Engineer: The target is uroporphyrin-III C-methyltransferase, or one domain of it: MFKLKRIYEEPEEEDGYRVLVDRLWPRGVSKERANLDGWIKDIAPSNELRKWYNHELDKWPEFKTRYLNELNEKKDLLKQLKTMAKSHEKVTLLYSAKDEDHNNAVVLGELLNQPTKTVKTSISRIHGS

The starting design is a 63-residue minibinder: QRREEIERRLEALEEFMEYWSDEIDKQFKEGGKKADKKAEKRSFAILDAIYDLYDDLLEELSQ

The predicted pose of the binder on its target:
Amino acid sequence: MFKLKRIYEEPEEEDGYRVLVDRLWPRGVSKERANLDGWIKDIAPSNELRKWYNHELDKWPEFKTRYLNELNEKKDLLKQLKTMAKSHEKVTLLYSAKDEDHNNAVVLGELLNQPTKTVKTSISRIHGS
Amino acid sequence: QRREEIERRLEALEEFMEYWSDEIDKQFKEGGKKADKKAEKRSFAILDAIYDLYDDLLEELSQ
């Protein structure tokens, strides 16, 4: 099971294995305060996708689709994260974005915690396409 | 205000954020070599300064 947490929140024992999934190192966070067990920056959105999104909420549905497409090319990194979750009781995906509901870690966490291979939420909302 | 020049500087600072994030990641992966703590601290300081400049320029655009 993967949990999500902003990297600016205090590290806690309940976090378990702490993994940063952002491409850029977060502003103002020291190595010591981050208290990371891993940094998998290559699973983050491409720099092109990150800059295109630029935190513009109206782009969220397309960002989600494009990031999922990028993740489909990163199956080795996804497997690495799933192996960590089998080896450790908890894995917490860390991110820096202020919008806790519309960021890369949300998309990644939903994919990793998915009980099936199908993306049910996106497909079930499309009628007549 | 010189909006186009500020926008070009913001783009350059974003590339520097990428570069210095890459340097920090590299330094983390080399930590088993008795990592050069001075180089590590310099990388964090540089990145933080870039973030500060970025925010200052963003604020200038909003005025």

How does it sit?

Analyst: All structures and binding effects here are computed, not measured. Two binder helices lie against the target's loops. On the first, Met17, Glu18 and Ser21 meet target Leu24, while Ile24, Asp25 and Phe28 meet target Trp39. On the second, Phe44, Leu47 and Tyr51 gather around target Trp25. Acidic binder residues pair with the target's Arg27, Lys31, Lys41, Arg50 and Lys51.

Engineer: Does phenylalanine 44 to histidine give the target a stronger partner than the starting design?

Analyst: No, a far weaker one is predicted. Phe44 packs against target Trp25 and Lys31, but the mutant has no reliable placement, so its contacts cannot explain the drop. The start remains the running best.

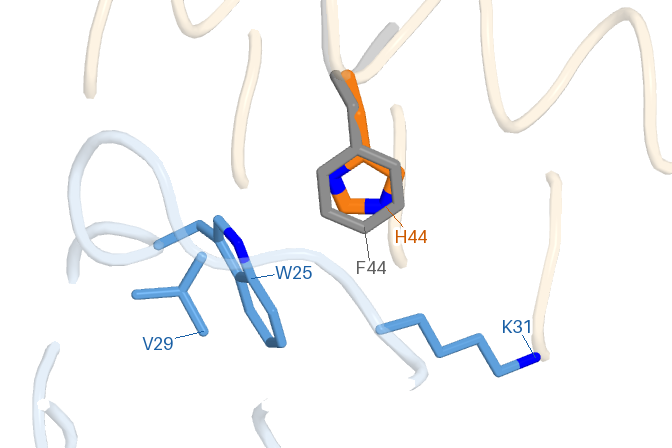
Phenylalanine 44 to histidine, overlaid on the earlier pose near target Trp25, Val29 and Lys31, with the old side chain gray, the new one orange and target residues blue. Only one of the repeated predictions is pictured each time, with dashes for its possible hydrogen bonds; the description keeps to bonds found in a majority of the models.

Engineer: Do aspartate 25 to histidine and aspartate 48 to glutamate together make the association less stable?

Analyst: No, it is predicted to become more stable, and this mutant becomes the running best. His25 keeps the packing on target Trp39 and Lys41 and adds a hydrogen bond to Trp39's backbone. Glu48 loses the aspartate's bond to the backbone of target Gly28. Binder Phe28 trades target Trp25 for Leu36 and Gly38. The new bond may help, but neither edit is isolated.

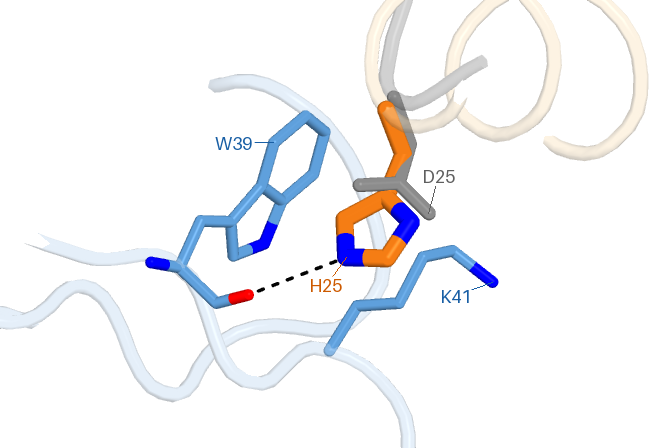
Aspartate 25 to histidine, beside target Trp39 and Lys41.

Engineer: With glutamate 18 to glycine and phenylalanine 44 to leucine, is the mutant a stronger or weaker binder than the running best?

Analyst: Much weaker, by prediction. Glu18 packs on target Leu24, hydrogen-bonds to Asn47 and forms salt bridges with Arg50 and Lys51; glycine only grazes Leu24. Leu44 keeps target Trp25 but loses Lys31. The binder shifts, and its Met17 leaves target Leu24. Either edit could be responsible.

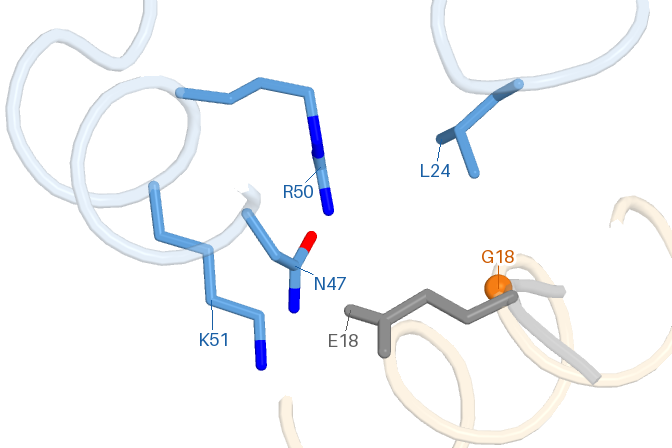
Glutamate 18 to glycine, with target Leu24, Asn47, Arg50 and Lys51.

Engineer: Does glutamate 18 to valine give the target a stronger partner?

Analyst: No, an equivalent one is predicted, so the running best stays. Valine gives up the glutamate's polar contacts but still rests on target Leu24. Those contacts seem dispensable in this background.

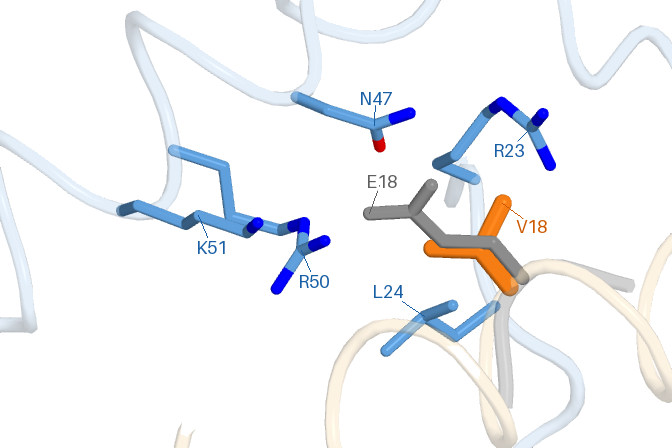
Glutamate 18 to valine, near target Leu24, Asn47, Arg50 and Lys51.

Engineer: Do glutamate 18 to glutamine and phenylalanine 44 to lysine destabilize the association?

Analyst: Yes, the predicted loss is large. The binder docks differently, with Gln18 against target Trp25 and Lys44 lacking any lasting contact. Replacing a ring with a positive charge near target Lys31 may be unfavorable, though the edits cannot be separated.

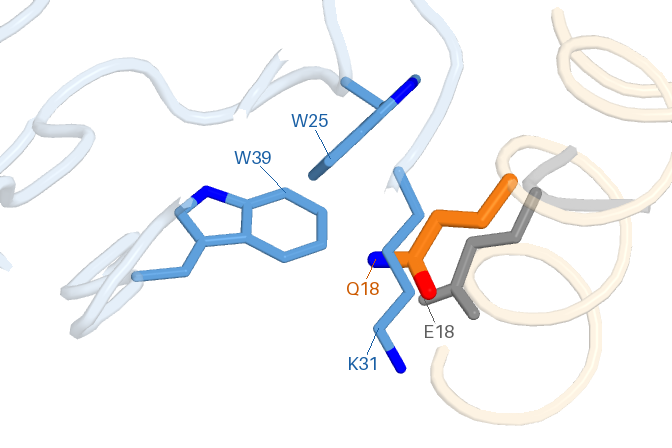
Glutamate 18 to glutamine, with the old binder overlaid on the new pose, near target Trp25, Lys31 and Trp39.

Engineer: Is the isoleucine 24 to methionine mutant stronger or weaker?

Analyst: Weaker in the prediction. Both side chains touch target Trp25 and Trp39, but the neighbors rearrange: binder Phe28 trades target Gly38 for Trp25, and Phe44 trades target Lys31 for Val29 and Ser30. The longer, flexible methionine may fit the tryptophans less well.

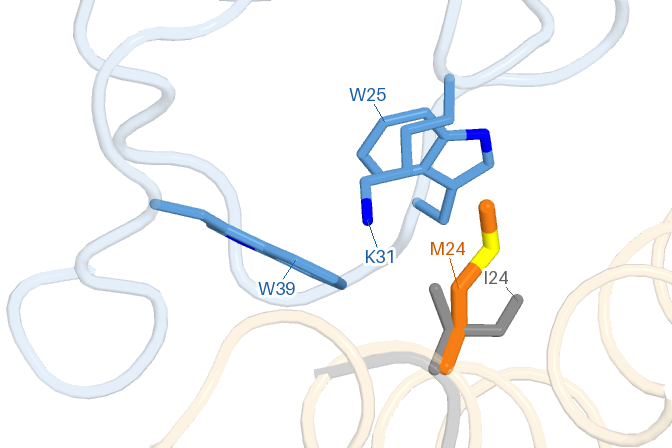
Isoleucine 24 to methionine, among target Trp25, Lys31 and Trp39.

Engineer: Do histidine 25 to tyrosine and tyrosine 51 to serine make a stronger partner?

Analyst: No, a weaker one is expected. Both positions keep their packing, but Tyr25 loses the bond to target Trp39's backbone and Ser51 the bond to target Trp25's. Binder Met17 and Tyr54 now touch target Arg27, while Asp52 loses its salt bridge there. Either missing hydrogen bond could matter.

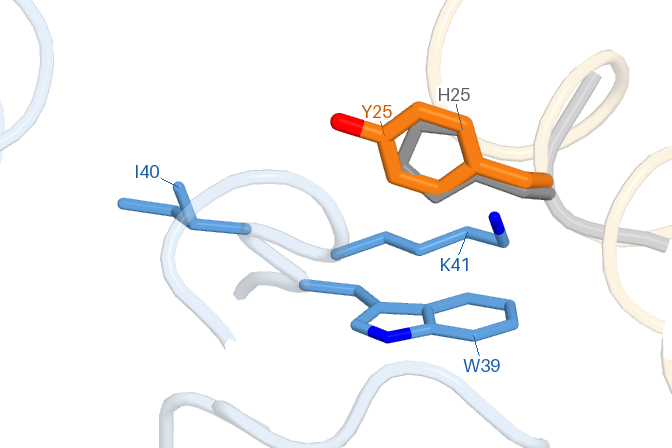
Histidine 25 to tyrosine, beside target Trp39, Ile40 and Lys41.

Engineer: Does isoleucine 24 to valine make the association less stable?

Analyst: Yes, predicted stability falls. Valine still touches target Trp25 and Trp39, so the contacts alone don't explain it. With methionine also worse, this spot probably favors isoleucine's particular size and shape.

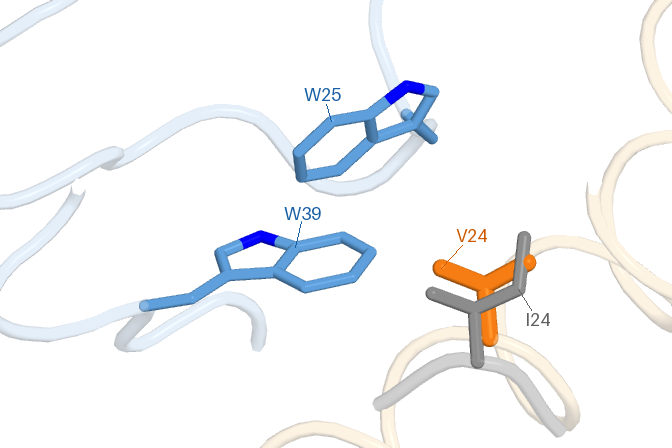
Isoleucine 24 to valine, against target Trp25 and Trp39.

Engineer: With serine 21 to isoleucine and glutamate 40 to aspartate, is binding stronger or weaker?

Analyst: Weaker, as modelled. Ile21 adds packing on target Trp39 and Lys41 but lacks the hydroxyl that bonds to Trp25's backbone. Asp40 drops the salt bridge to target Lys31, and binder Met17 and Glu18 come off target Leu24. Added bulk may pry the helix away, but both edits remain suspects.

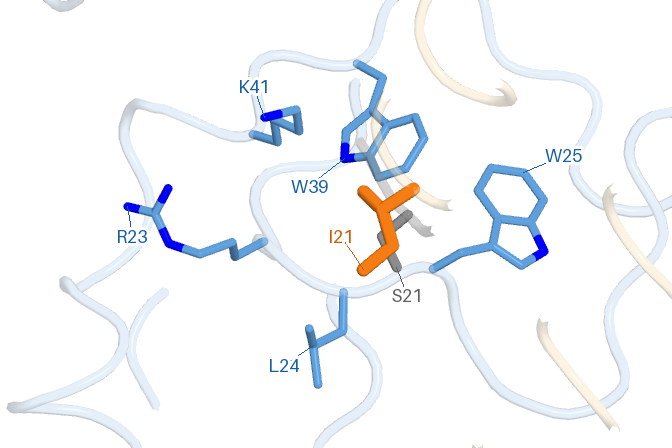
Serine 21 to isoleucine, near target Leu24, Trp25, Trp39 and Lys41.

Engineer: Do glutamate 18 to valine and glutamate 40 to aspartate give the target a stronger partner?

Analyst: No, a comparable one is predicted, and neither edit is kept. Val18 again holds only target Leu24, while Asp40 retains the bridge to target Lys31. Binder Glu14 and Asp22 gain bridges to target Arg50 and Arg23, perhaps compensating. Since Asp40 is tolerated here, Ile21 looks the likelier cause of the previous loss.

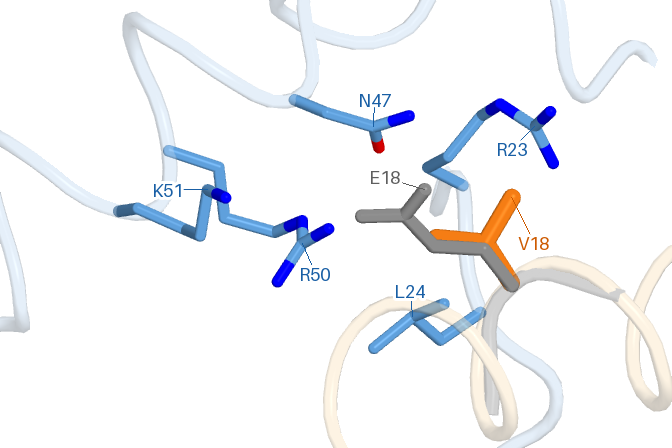
Glutamate 18 to valine, with target Arg23, Leu24, Arg50 and Lys51.

Engineer: Does aspartate 55 to glutamate destabilize the complex?

Analyst: No, computed stability is about the same, and Asp55 stays. Either acid forms a salt bridge with target Arg27, whose long, flexible side chain can presumably accommodate both lengths.

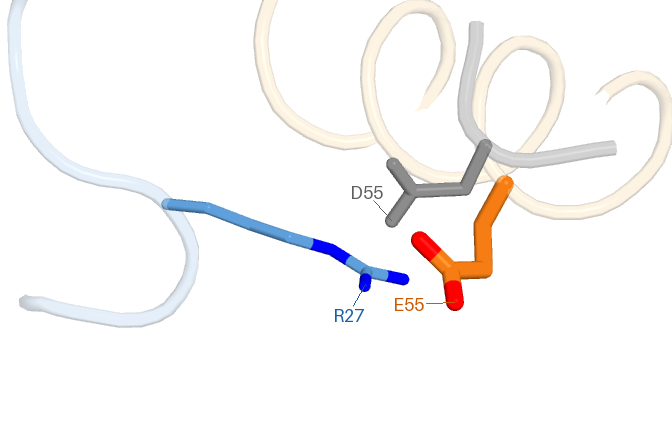
Aspartate 55 to glutamate, next to target Arg27.

Engineer: Is the phenylalanine 28 to aspartate mutant stronger or weaker than the running best?

Analyst: Neither, it is predicted to be on par, and Phe28 stays. The ring's packing on target Leu36, Gly38 and Trp39 gives way to a salt bridge with target Lys31, which may offset the loss.

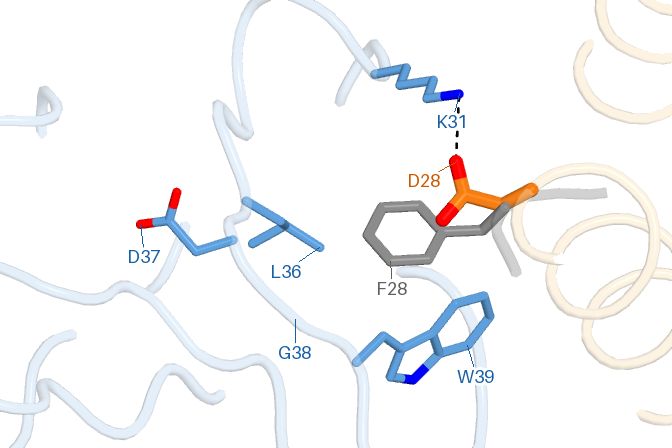
Phenylalanine 28 to aspartate, near target Lys31, Leu36, Gly38 and Trp39.

Engineer: Does tyrosine 51 to aspartate make a stronger partner?

Analyst: No, predicted binding is far weaker. Asp51 still touches target Arg27 but bonds to the backbone of Gly28 instead of Trp25. Binder Asp52 loses its bridge to target Arg27, and Met17 leaves target Leu24. As with serine, a short side chain apparently cannot replace tyrosine's reach.

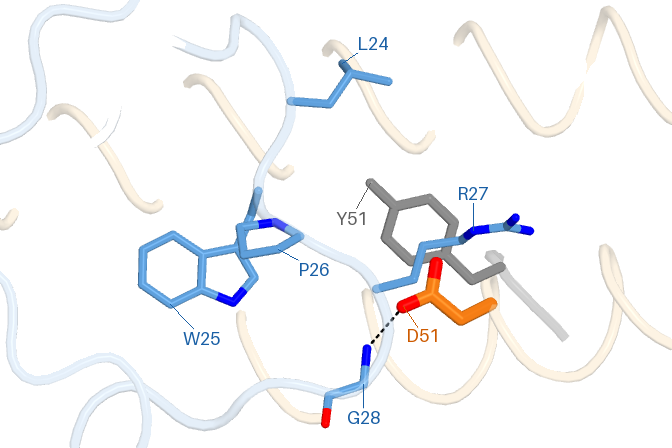
Tyrosine 51 to aspartate, along the target loop from Leu24 to Gly28.

Engineer: Does phenylalanine 44 to histidine make the running best's association less stable?

Analyst: No, it becomes more stable in the prediction, making this mutant the running best. His44 lets go of target Lys31 but packs on Trp25 and adds a hydrogen bond to it, plausibly the source of the gain. The same edit fares badly in the starting design, so its benefit seems to depend on His25, Glu48 or both.

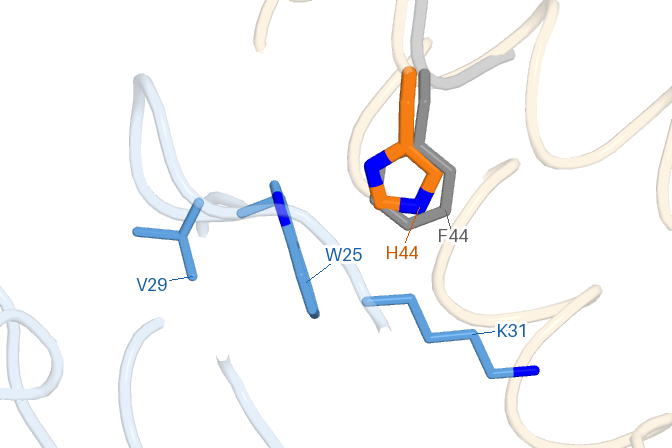
Phenylalanine 44 to histidine, beside target Trp25, Val29 and Lys31.

Engineer: Is the glutamate 14 to aspartate mutant stronger or weaker?

Analyst: Neither, the predictions are about level, so Glu14 stays. Aspartate still packs on target Lys51 and moves the salt bridge from Lys51 to Arg50, apparently an even trade.

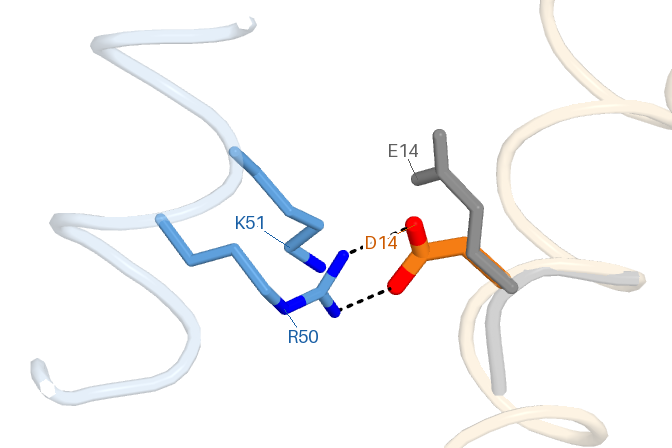
Glutamate 14 to aspartate, near target Arg50 and Lys51.

Engineer: Does glutamate 18 to valine give the target a stronger partner now?

Analyst: No, a much weaker one is predicted. The binder takes another pose, with Val18 against target Trp25, Lys31 and Trp39, away from the glutamate's partners. Valine is tolerated alongside Phe44, so with His44 the pose may rely more on Glu18's polar contacts.

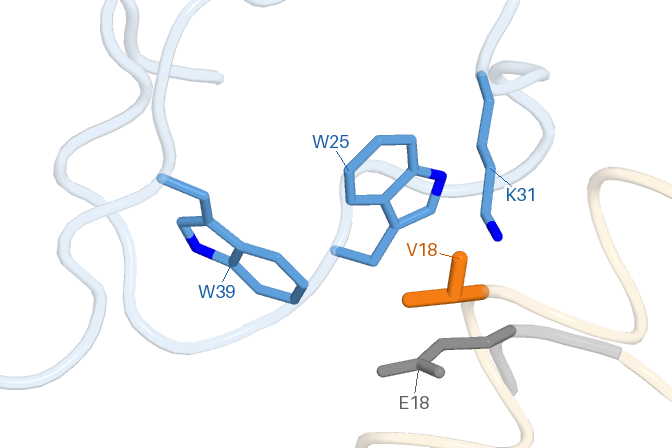
Glutamate 18 to valine, with the old binder overlaid on the new pose, near target Trp25, Lys31 and Trp39.

Engineer: Which design is best overall?

Analyst: The one carrying His25, Glu48 and His44: QRREEIERRLEALEEFMEYWSDEIHKQFKEGGKKADKKAEKRSHAILEAIYDLYDDLLEELSQ

It is predicted to bind better than the start, with a confidently modelled interface in which Glu48 now touches target Arg27 and bonds to Gly28's backbone.

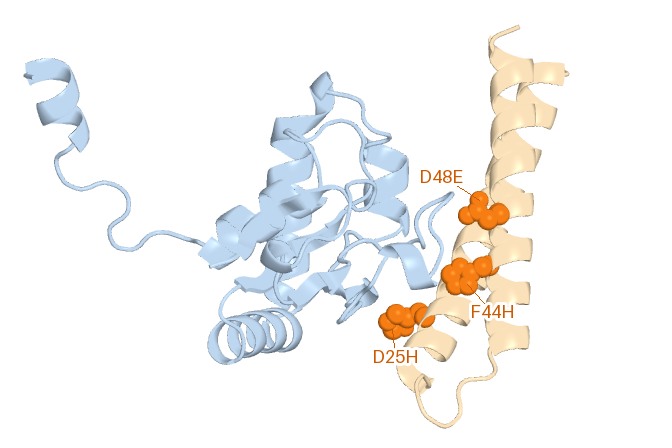
The final complex, with the target pale blue, the binder pale orange and the changed side chains as orange spheres.

Engineer: What does this target want from a binder?

Analyst: The predictions favor close packing around target Trp25 and Trp39, supported by hydrogen bonds. On the binder, that means isoleucine at 24, a small serine at 21, a long tyrosine at 51, and histidine at 25 with glutamate at 48. In that setting, histidine beats phenylalanine at 44 and calls for glutamate at 18.

Acids suit the surrounding lysines and arginines, with either length tolerated at binder positions 14, 55 and probably 40. Position 28 accepts phenylalanine or aspartate. The predictions argue against resizing Ile24, shortening Tyr51, probably adding bulk at 21, and changing 18 and 44 together. An edit tolerated in one background may be costly in another.